Editing a minibinder against a Magnetospirillum BLUF domain

The surface this binder covered, on a BLUF domain-containing protein from Magnetospirillum, combined several strands, their adjoining loops and one side of a helix. The 64-residue binder met it mainly through its first helix and a loop leading into its third. All structures and binding outcomes here were computed, not measured.

Target sequence: MIGTLYISHATMDLSPEDLAKILRVSVANNPKRGITGVLMYHEGMFLQYLEGPEAQVAETLAAIKDDPRHRNMFVLINDQIAERHFPDWAMALADPTLMPPKDQDLCRRLHDAVSDHVTGVLKRQLQSLVANFHRIADNRPR

Starting binder: QIFFKFRFIILNFFYKFLRREIIEEQGDTEEGEKRFYEVFKRVKEKFDKGEITTLDDLLEEIRQ

This is the structural model for those sequences.
């Protein structure tokens, strides 16, 4: 079983309605592929964690890479996992502007997923990137 | 505008990661500093061309 984390940026501003469409497609398709995970979108940036069977995750990630709504996908994690971090979520949508009350558990689960994939210096750097996603995505003004 | 924020995030991550992998592993030497800047320059150029897309790609540049 594979867990993968990527960051990318949108090619256009996405409305809440656009995000809802993305989420509905994921919720419809991901159970058939055995995929679970979390998507974060804020101010033009995507951060997404996917987990499931290696072939299905790879196929889904390739389709995501070709999606014209974002660009410059950078894969931060792509490793074997012993167990799912988001077993009950075909795809959760985490909104960093609602932190910590609504999305705190999802963010904790994402931090745990990063910790399970990496050790040492890389672990600290990736955890910092994940934690700073809110600050950078919600940076007003920069 | 979105791209500039994204690029800043990624390049800052690359800088910190490469500095630790190259300099802190080998000690802070003149050779280490020179190698760090050579690798970081190459990584920035390749990233801007879309040639660095995974962490493994980044690690491969350290081996070059």
């Amino acid at each position: 079983m594979i867990g993968t984390l990527y960051i990318s940026h949108a090619t256009m501003d996405l409305s809440p309605e656009d995000l809802a469409k993305i989420l509905r497609v994921s919720v419809a398709n991901n159970p058939k592929r055995g995929i679970t995970g979390v998507l974060m979108y804020h101010e033009g940036m995507f951060l997404q964690y996917l987990e499931g069977p290696e072939a299905q995750v790879a196929e889904t990630l390739a389709a995501i890479k070709d999606d014209p709504r974002h660009r410059n996908m950078f894969v931060l994690i792509n490793d074997q996992i012993a167990e799912r971090h988001f077993p009950d979520w075909a795809m959760a949508l985490a909104d960093p502007t609602l932190m910590p009350p609504k999305d705190q558990d999802l963010c904790r689960r994402l931090h745990d997923a990063v910790s399970d994939h990496v050790t040492g210096v890389l672990k600290r750097q990736l955890q910092s990137l994940v934690a700073n996603f809110h600050r950078i995505a919600d940076n007003r003004p920069r | 505008q979105i791209f500039f924020k994204f690029r800043f995030i990624i390049l800052n991550f690359f800088y910190k990661f490469l500095r630790r992998e190259i300099i802190e592993e080998q000690g802070d030497t003149e050779e280490g500093e020179k190698r760090f800047y050579e690798v970081f320059k190459r990584v920035k150029e390749k990233f801007d061309k879309g040639e660095i897309t995974t962490l493994d790609d980044l690690l491969e540049e350290i081996r070059q």

Each variant was built on the baseline, meaning the best design up to that point, and compared with it.

1. K5M+F6D changed the binder's first helix, where Lys5 grazed target Glu43 and Phe6 lay against target Ile7, Ser8, His9 and Asn72. Set against the baseline, its predicted binding was far inferior. No reliable bound arrangement emerged. Putting a charge where a ring had been sheltered seemed the likelier cause, though the edits were not separated.

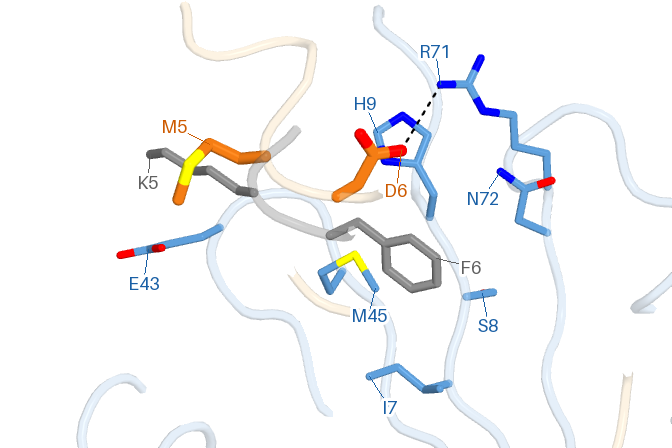
F6D and K5M near target Ile7, His9, Glu43 and Asn72, with old side chains gray, new ones orange and target residues blue. These views use one predicted model apiece and draw its polar contacts as dashes; the text follows the consensus of the predictions, so the two can differ.

2. Consider F3Y, at a first-helix ring that rested on target His9. Predicted affinity was raised, and this became the baseline. Tyr3 kept the same contact, so the gain had no evident explanation, although tyrosine generally suits a partly exposed edge.

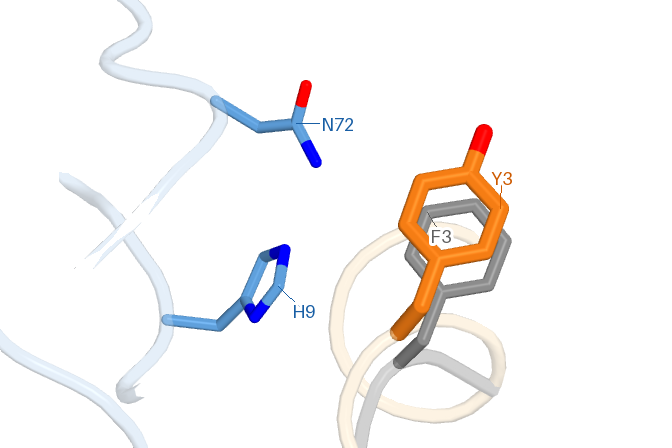
F3Y beside target His9 and Asn72.

3. I10K+I52V altered first-helix Ile10, which brushed target Ile7, and loop residue Ile52, which leaned on target Phe74. Modelled binding went down sharply. The complex could not be placed with confidence. Lysine may have brought charge into a greasy area, or the shorter valine may have weakened the Phe74 contact.

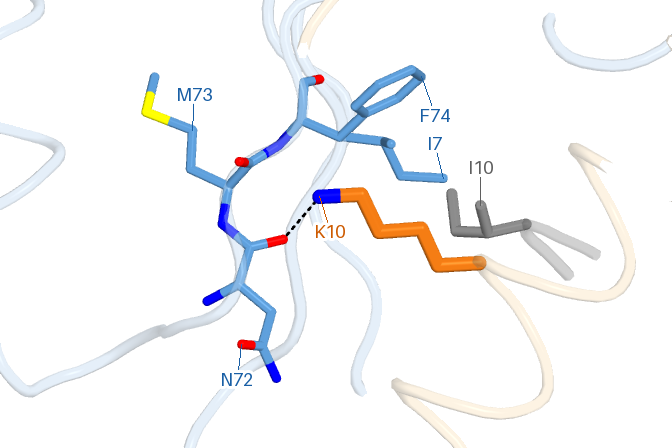
I10K with target Ile7, Asn72 and Phe74.

4. F6E+F47Y replaced Phe6, seated against target residues 7 to 9, Met45 and Asn72, and second-helix Phe47, which only skimmed target Phe74. Its predicted binding proved much poorer than the baseline's. Again there was no dependable pose. An acid at position 6 probably fitted badly, but the added hydroxyl at 47 could also have hurt.

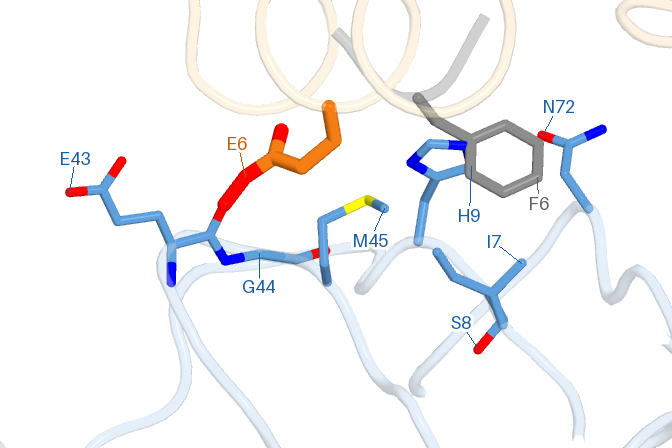
F6E among target Ile7, His9, Met45 and Asn72.

5. Take F6A+F17V, which shrank both Phe6, in its site by target His9, and Phe17, which covered Val121, Leu122 and Gln125 on the target helix. Expected affinity was greatly lowered. The model found no convincing complex, plausibly because too much nonpolar surface had been removed along the binding helix.

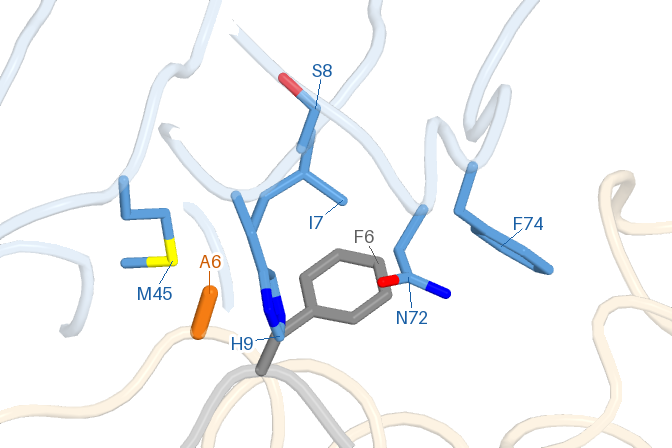
F6A with target Ile7, His9, Met45 and Asn72.

6. With F47V alone, at the ring that hardly reached target Phe74, predicted binding fell steeply. No trustworthy pose remained. So slight a contact did not explain this; Phe47 may have supported the binder's own core and thereby positioned the interface.

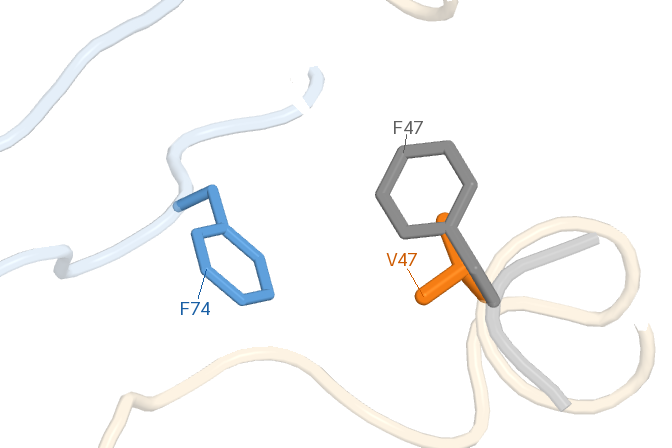
F47V near target Phe74.

7. F6Y+F17L revisited the rings facing the target's His9 site and its Val121, Leu122 and Gln125. Against the baseline, computed binding was superior, and both edits were carried forward. Tyr6 retained most of the old contacts and added a hydrogen bond to the backbone of target Asn72, while Leu17 still reached Leu122 and Gln125. That bond was a plausible source of the gain, but neither edit was tested alone.

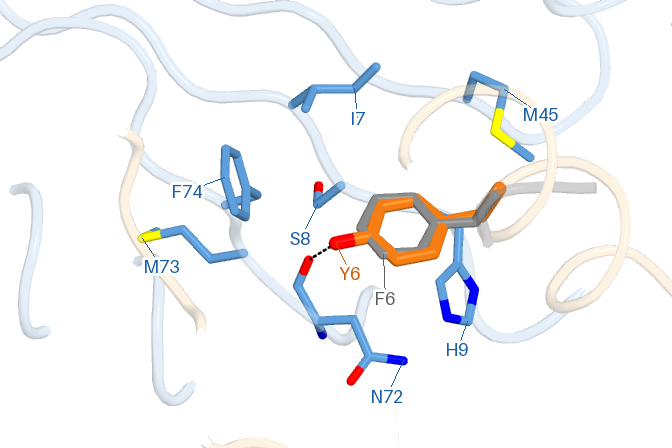
F6Y with target Ser8, His9, Met45 and Asn72.

8. Next came F13Q, in the middle of the first helix, where Phe13 nestled against target Gln125, Leu126 and Leu129. Predicted affinity was lowered by a wide margin. The variant had no well-defined docking position. This single edit suggested that the target's leucines needed a bulky nonpolar partner, which an amide could not supply.

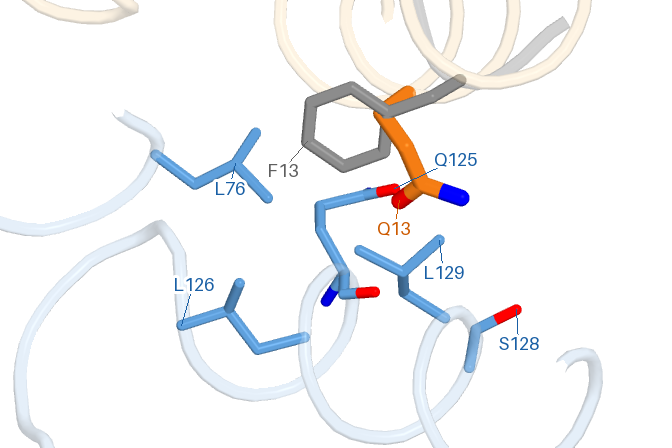
F13Q with target Leu76, Gln125, Leu126 and Leu129.

9. I9E+F13L changed that same Phe13 along with Ile9, which touched target Met45 and Ile136. Modelled binding dropped heavily. No credible complex formed. Glutamate would be costly to bury between those nonpolar side chains, and leucine might have underfilled the space at 13; their shares could not be told apart.

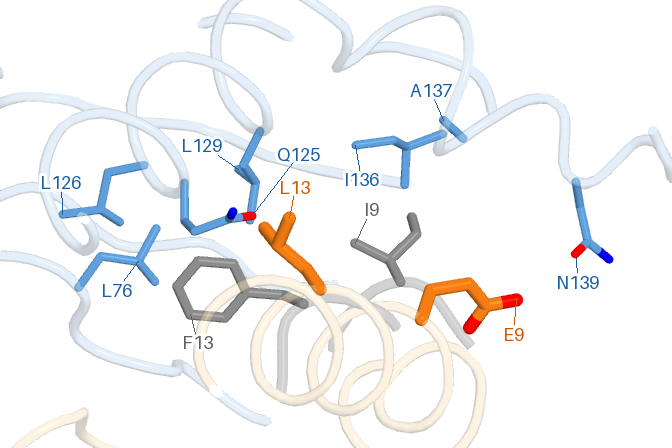
F13L and I9E laid onto the earlier design's pose, near target Leu126, Leu129 and Ile136.

10. Y3L+Y6H replaced the two tyrosines contacting target His9, including the one bonded to the Asn72 backbone. Compared with the baseline, predicted binding was far weaker. The binder's placement became uncertain. Histidine, smaller and more polar, probably could not reproduce Tyr6's packing and reach, and the ring at 3 was gone too.

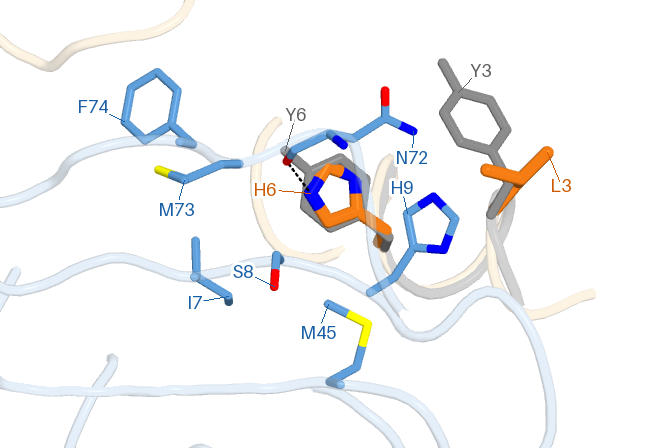
Y6H and Y3L around target His9, Met45 and Asn72.

11. Consider Y3K+L55Y. Tyr3 sat on target His9, while Leu55, starting the third helix, touched target Leu76 and Leu122 and made a backbone hydrogen bond with Val75. Computed affinity was much reduced. Lys3 still met His9, and Tyr55 kept the backbone bond and Leu122, but its Leu76 contact disappeared, as did binder Ile10's contact with target Phe74. The larger ring may have nudged the surfaces apart, though Lys3 could have contributed.

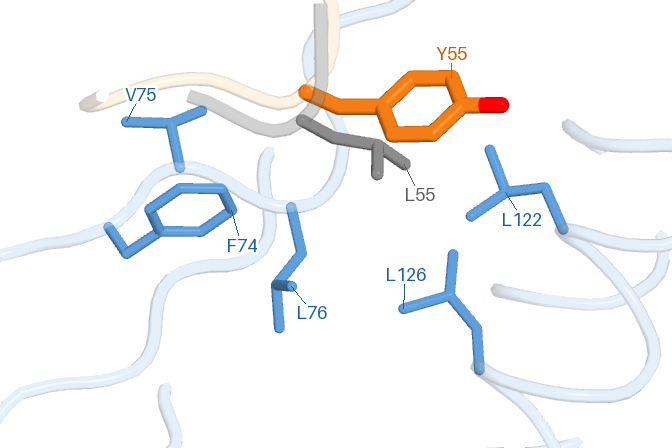
L55Y with target Val75, Leu76 and Leu122.

12. Y6I+L55I put isoleucine in place of Tyr6, the partner of target Asn72, and Leu55, the neighbor of target Leu76 and Leu122. Predicted binding went far down. No reliable pose was obtained. Isoleucine has neither the ring nor the hydroxyl, and its branching near the backbone might also have fitted poorly at 55.

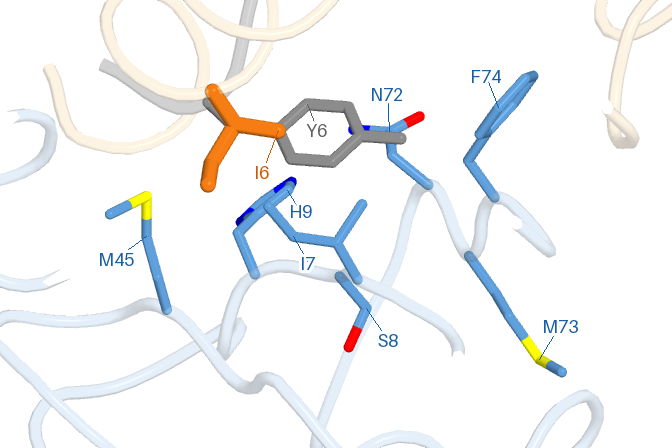
Y6I with target His9, Met45 and Asn72.

13. Y6I+K16R paired the same edit by target His9 and Asn72 with one at first-helix Lys16, which only glanced target Gln125. Its modelled binding was greatly inferior to the baseline's. The complex was again unresolved. Since K16R was conservative and peripheral, the shared Y6I was the stronger suspect.

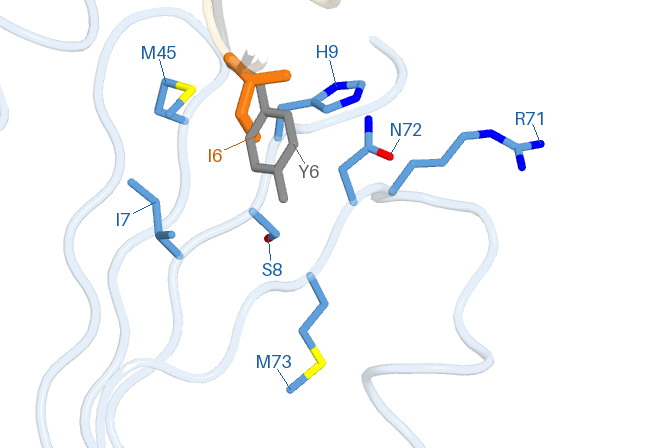
Y6I beside target Ile7, Ser8, His9 and Asn72.

14. Take I2N+I9F. Near the binder's N-terminus, Ile2 touched target His9, Met12 and Gly44, and Ile9 met target Met45 and Ile136. Predicted affinity was raised, making this the baseline. Asn2 hydrogen-bonded to target Asp13 and the Ala10 backbone. Phe9 reached target Ile7, Leu129, Asn132, Phe133 and Ile136, and binder Leu55 gained a contact with Leu126. A polar group by the loop and a larger ring in the nonpolar patch both made sense, and either could have driven the gain.

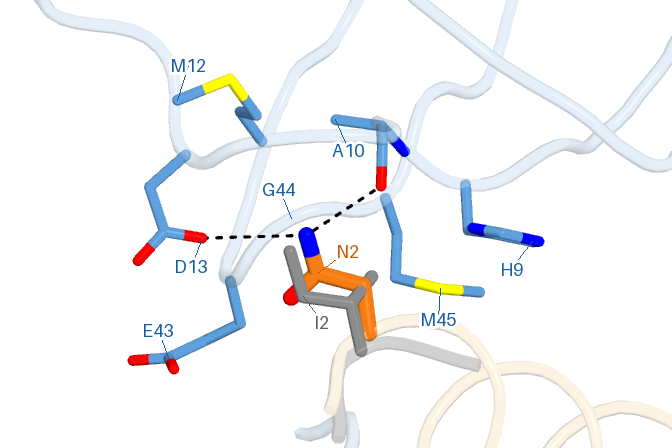
I2N with target His9, Ala10, Asp13 and Gly44.

15. F47M+L55H changed Phe47, at the fringe of target Phe74, and Leu55, now against target Leu76, Leu122 and Leu126. Expected binding declined sharply. Met47 made no consistent target contact, and His55 kept only Leu122 and the Val75 backbone bond. Farther away, binder Asn2 lost its bond to Asp13, Lys5 its bond to the Glu43 backbone, and Tyr6 its contact with Met45. A polar ring among leucines, a disturbed binder core, or both may have shifted the fit.

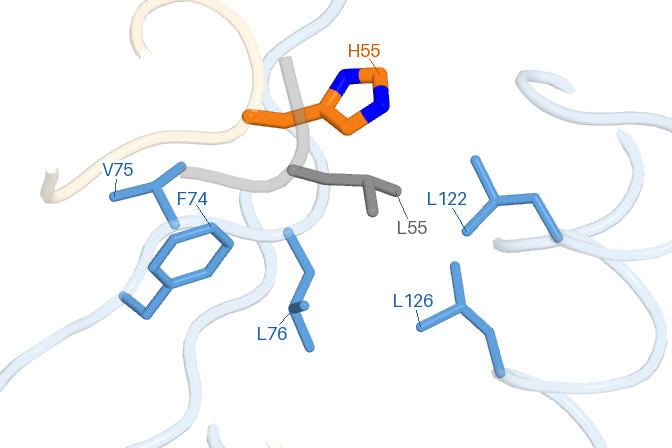
L55H with target Val75, Leu76, Leu122 and Leu126.

16. L18I+R20D edited the far end of the first helix. Leu18 had no persistent target contact, while Arg20 touched target Val121 and lay near the like-charged Arg124. Against the baseline, predicted binding was superior, and both edits were kept. Asp20 retained Val121, formed a salt bridge with Arg124 and hydrogen-bonded to Gln125, and binder Glu24 also came onto Val121. Ile18 stayed off the interface. Turning repulsion into attraction was the likely reason, though R20D was never tested alone.

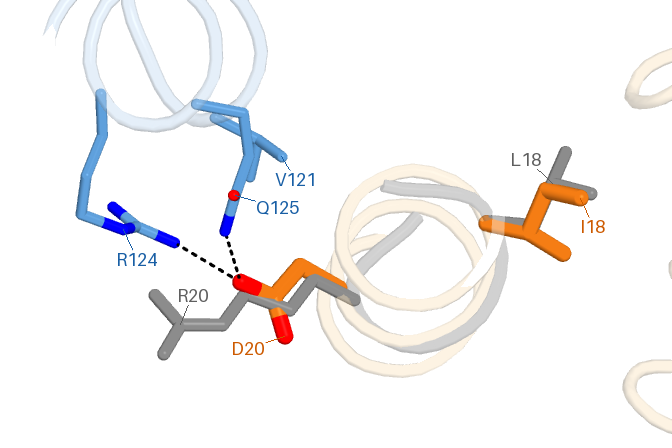
R20D and L18I with target Val121, Arg124 and Gln125.

That last variant was the best overall, carrying I2N+F3Y+F6Y+I9F+F17L+L18I+R20D. Its predicted binding was far better than the starting design's, and its interface was modelled with confidence.

Final binder: QNYFKYRFFILNFFYKLIRDEIIEEQGDTEEGEKRFYEVFKRVKEKFDKGEITTLDDLLEEIRQ

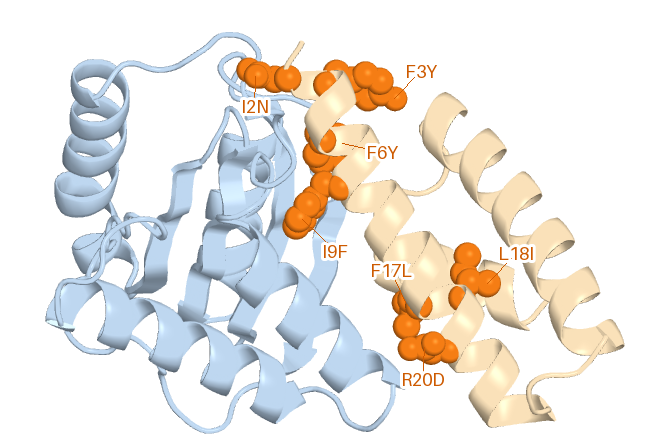
The whole final complex, with the target pale blue, the binder pale orange and side chains that differ from the start as orange spheres.

For this target, the predictions favored a binder helix with large nonpolar side chains in the middle and polar partners at the ends. At binder position 6 they favored a six-membered aromatic ring, with tyrosine able to bond to the target's Asn72 backbone. The best design had Phe9 and Phe13 against the patch around target Leu129, Leu17 against Leu122, and Ile10, Phe14 and Ile52 around Phe74. At the ends, it used Tyr3 on target His9, Asn2 by Asp13, Lys5 paired with Glu43, and Asp20 opposite Arg124. Binder Thr53 and Leu55 formed backbone bonds with target Val75, with the Leu55 side chain among the target's leucines.

The predictions argued against glutamine at 13 and valine at 47, even though position 47 scarcely met the target. Less directly, because the edits came in pairs, they disfavored small, aliphatic, acidic or histidine side chains at 6, charges at 9 or 10, replacing Leu55, and a positive charge facing target Arg124.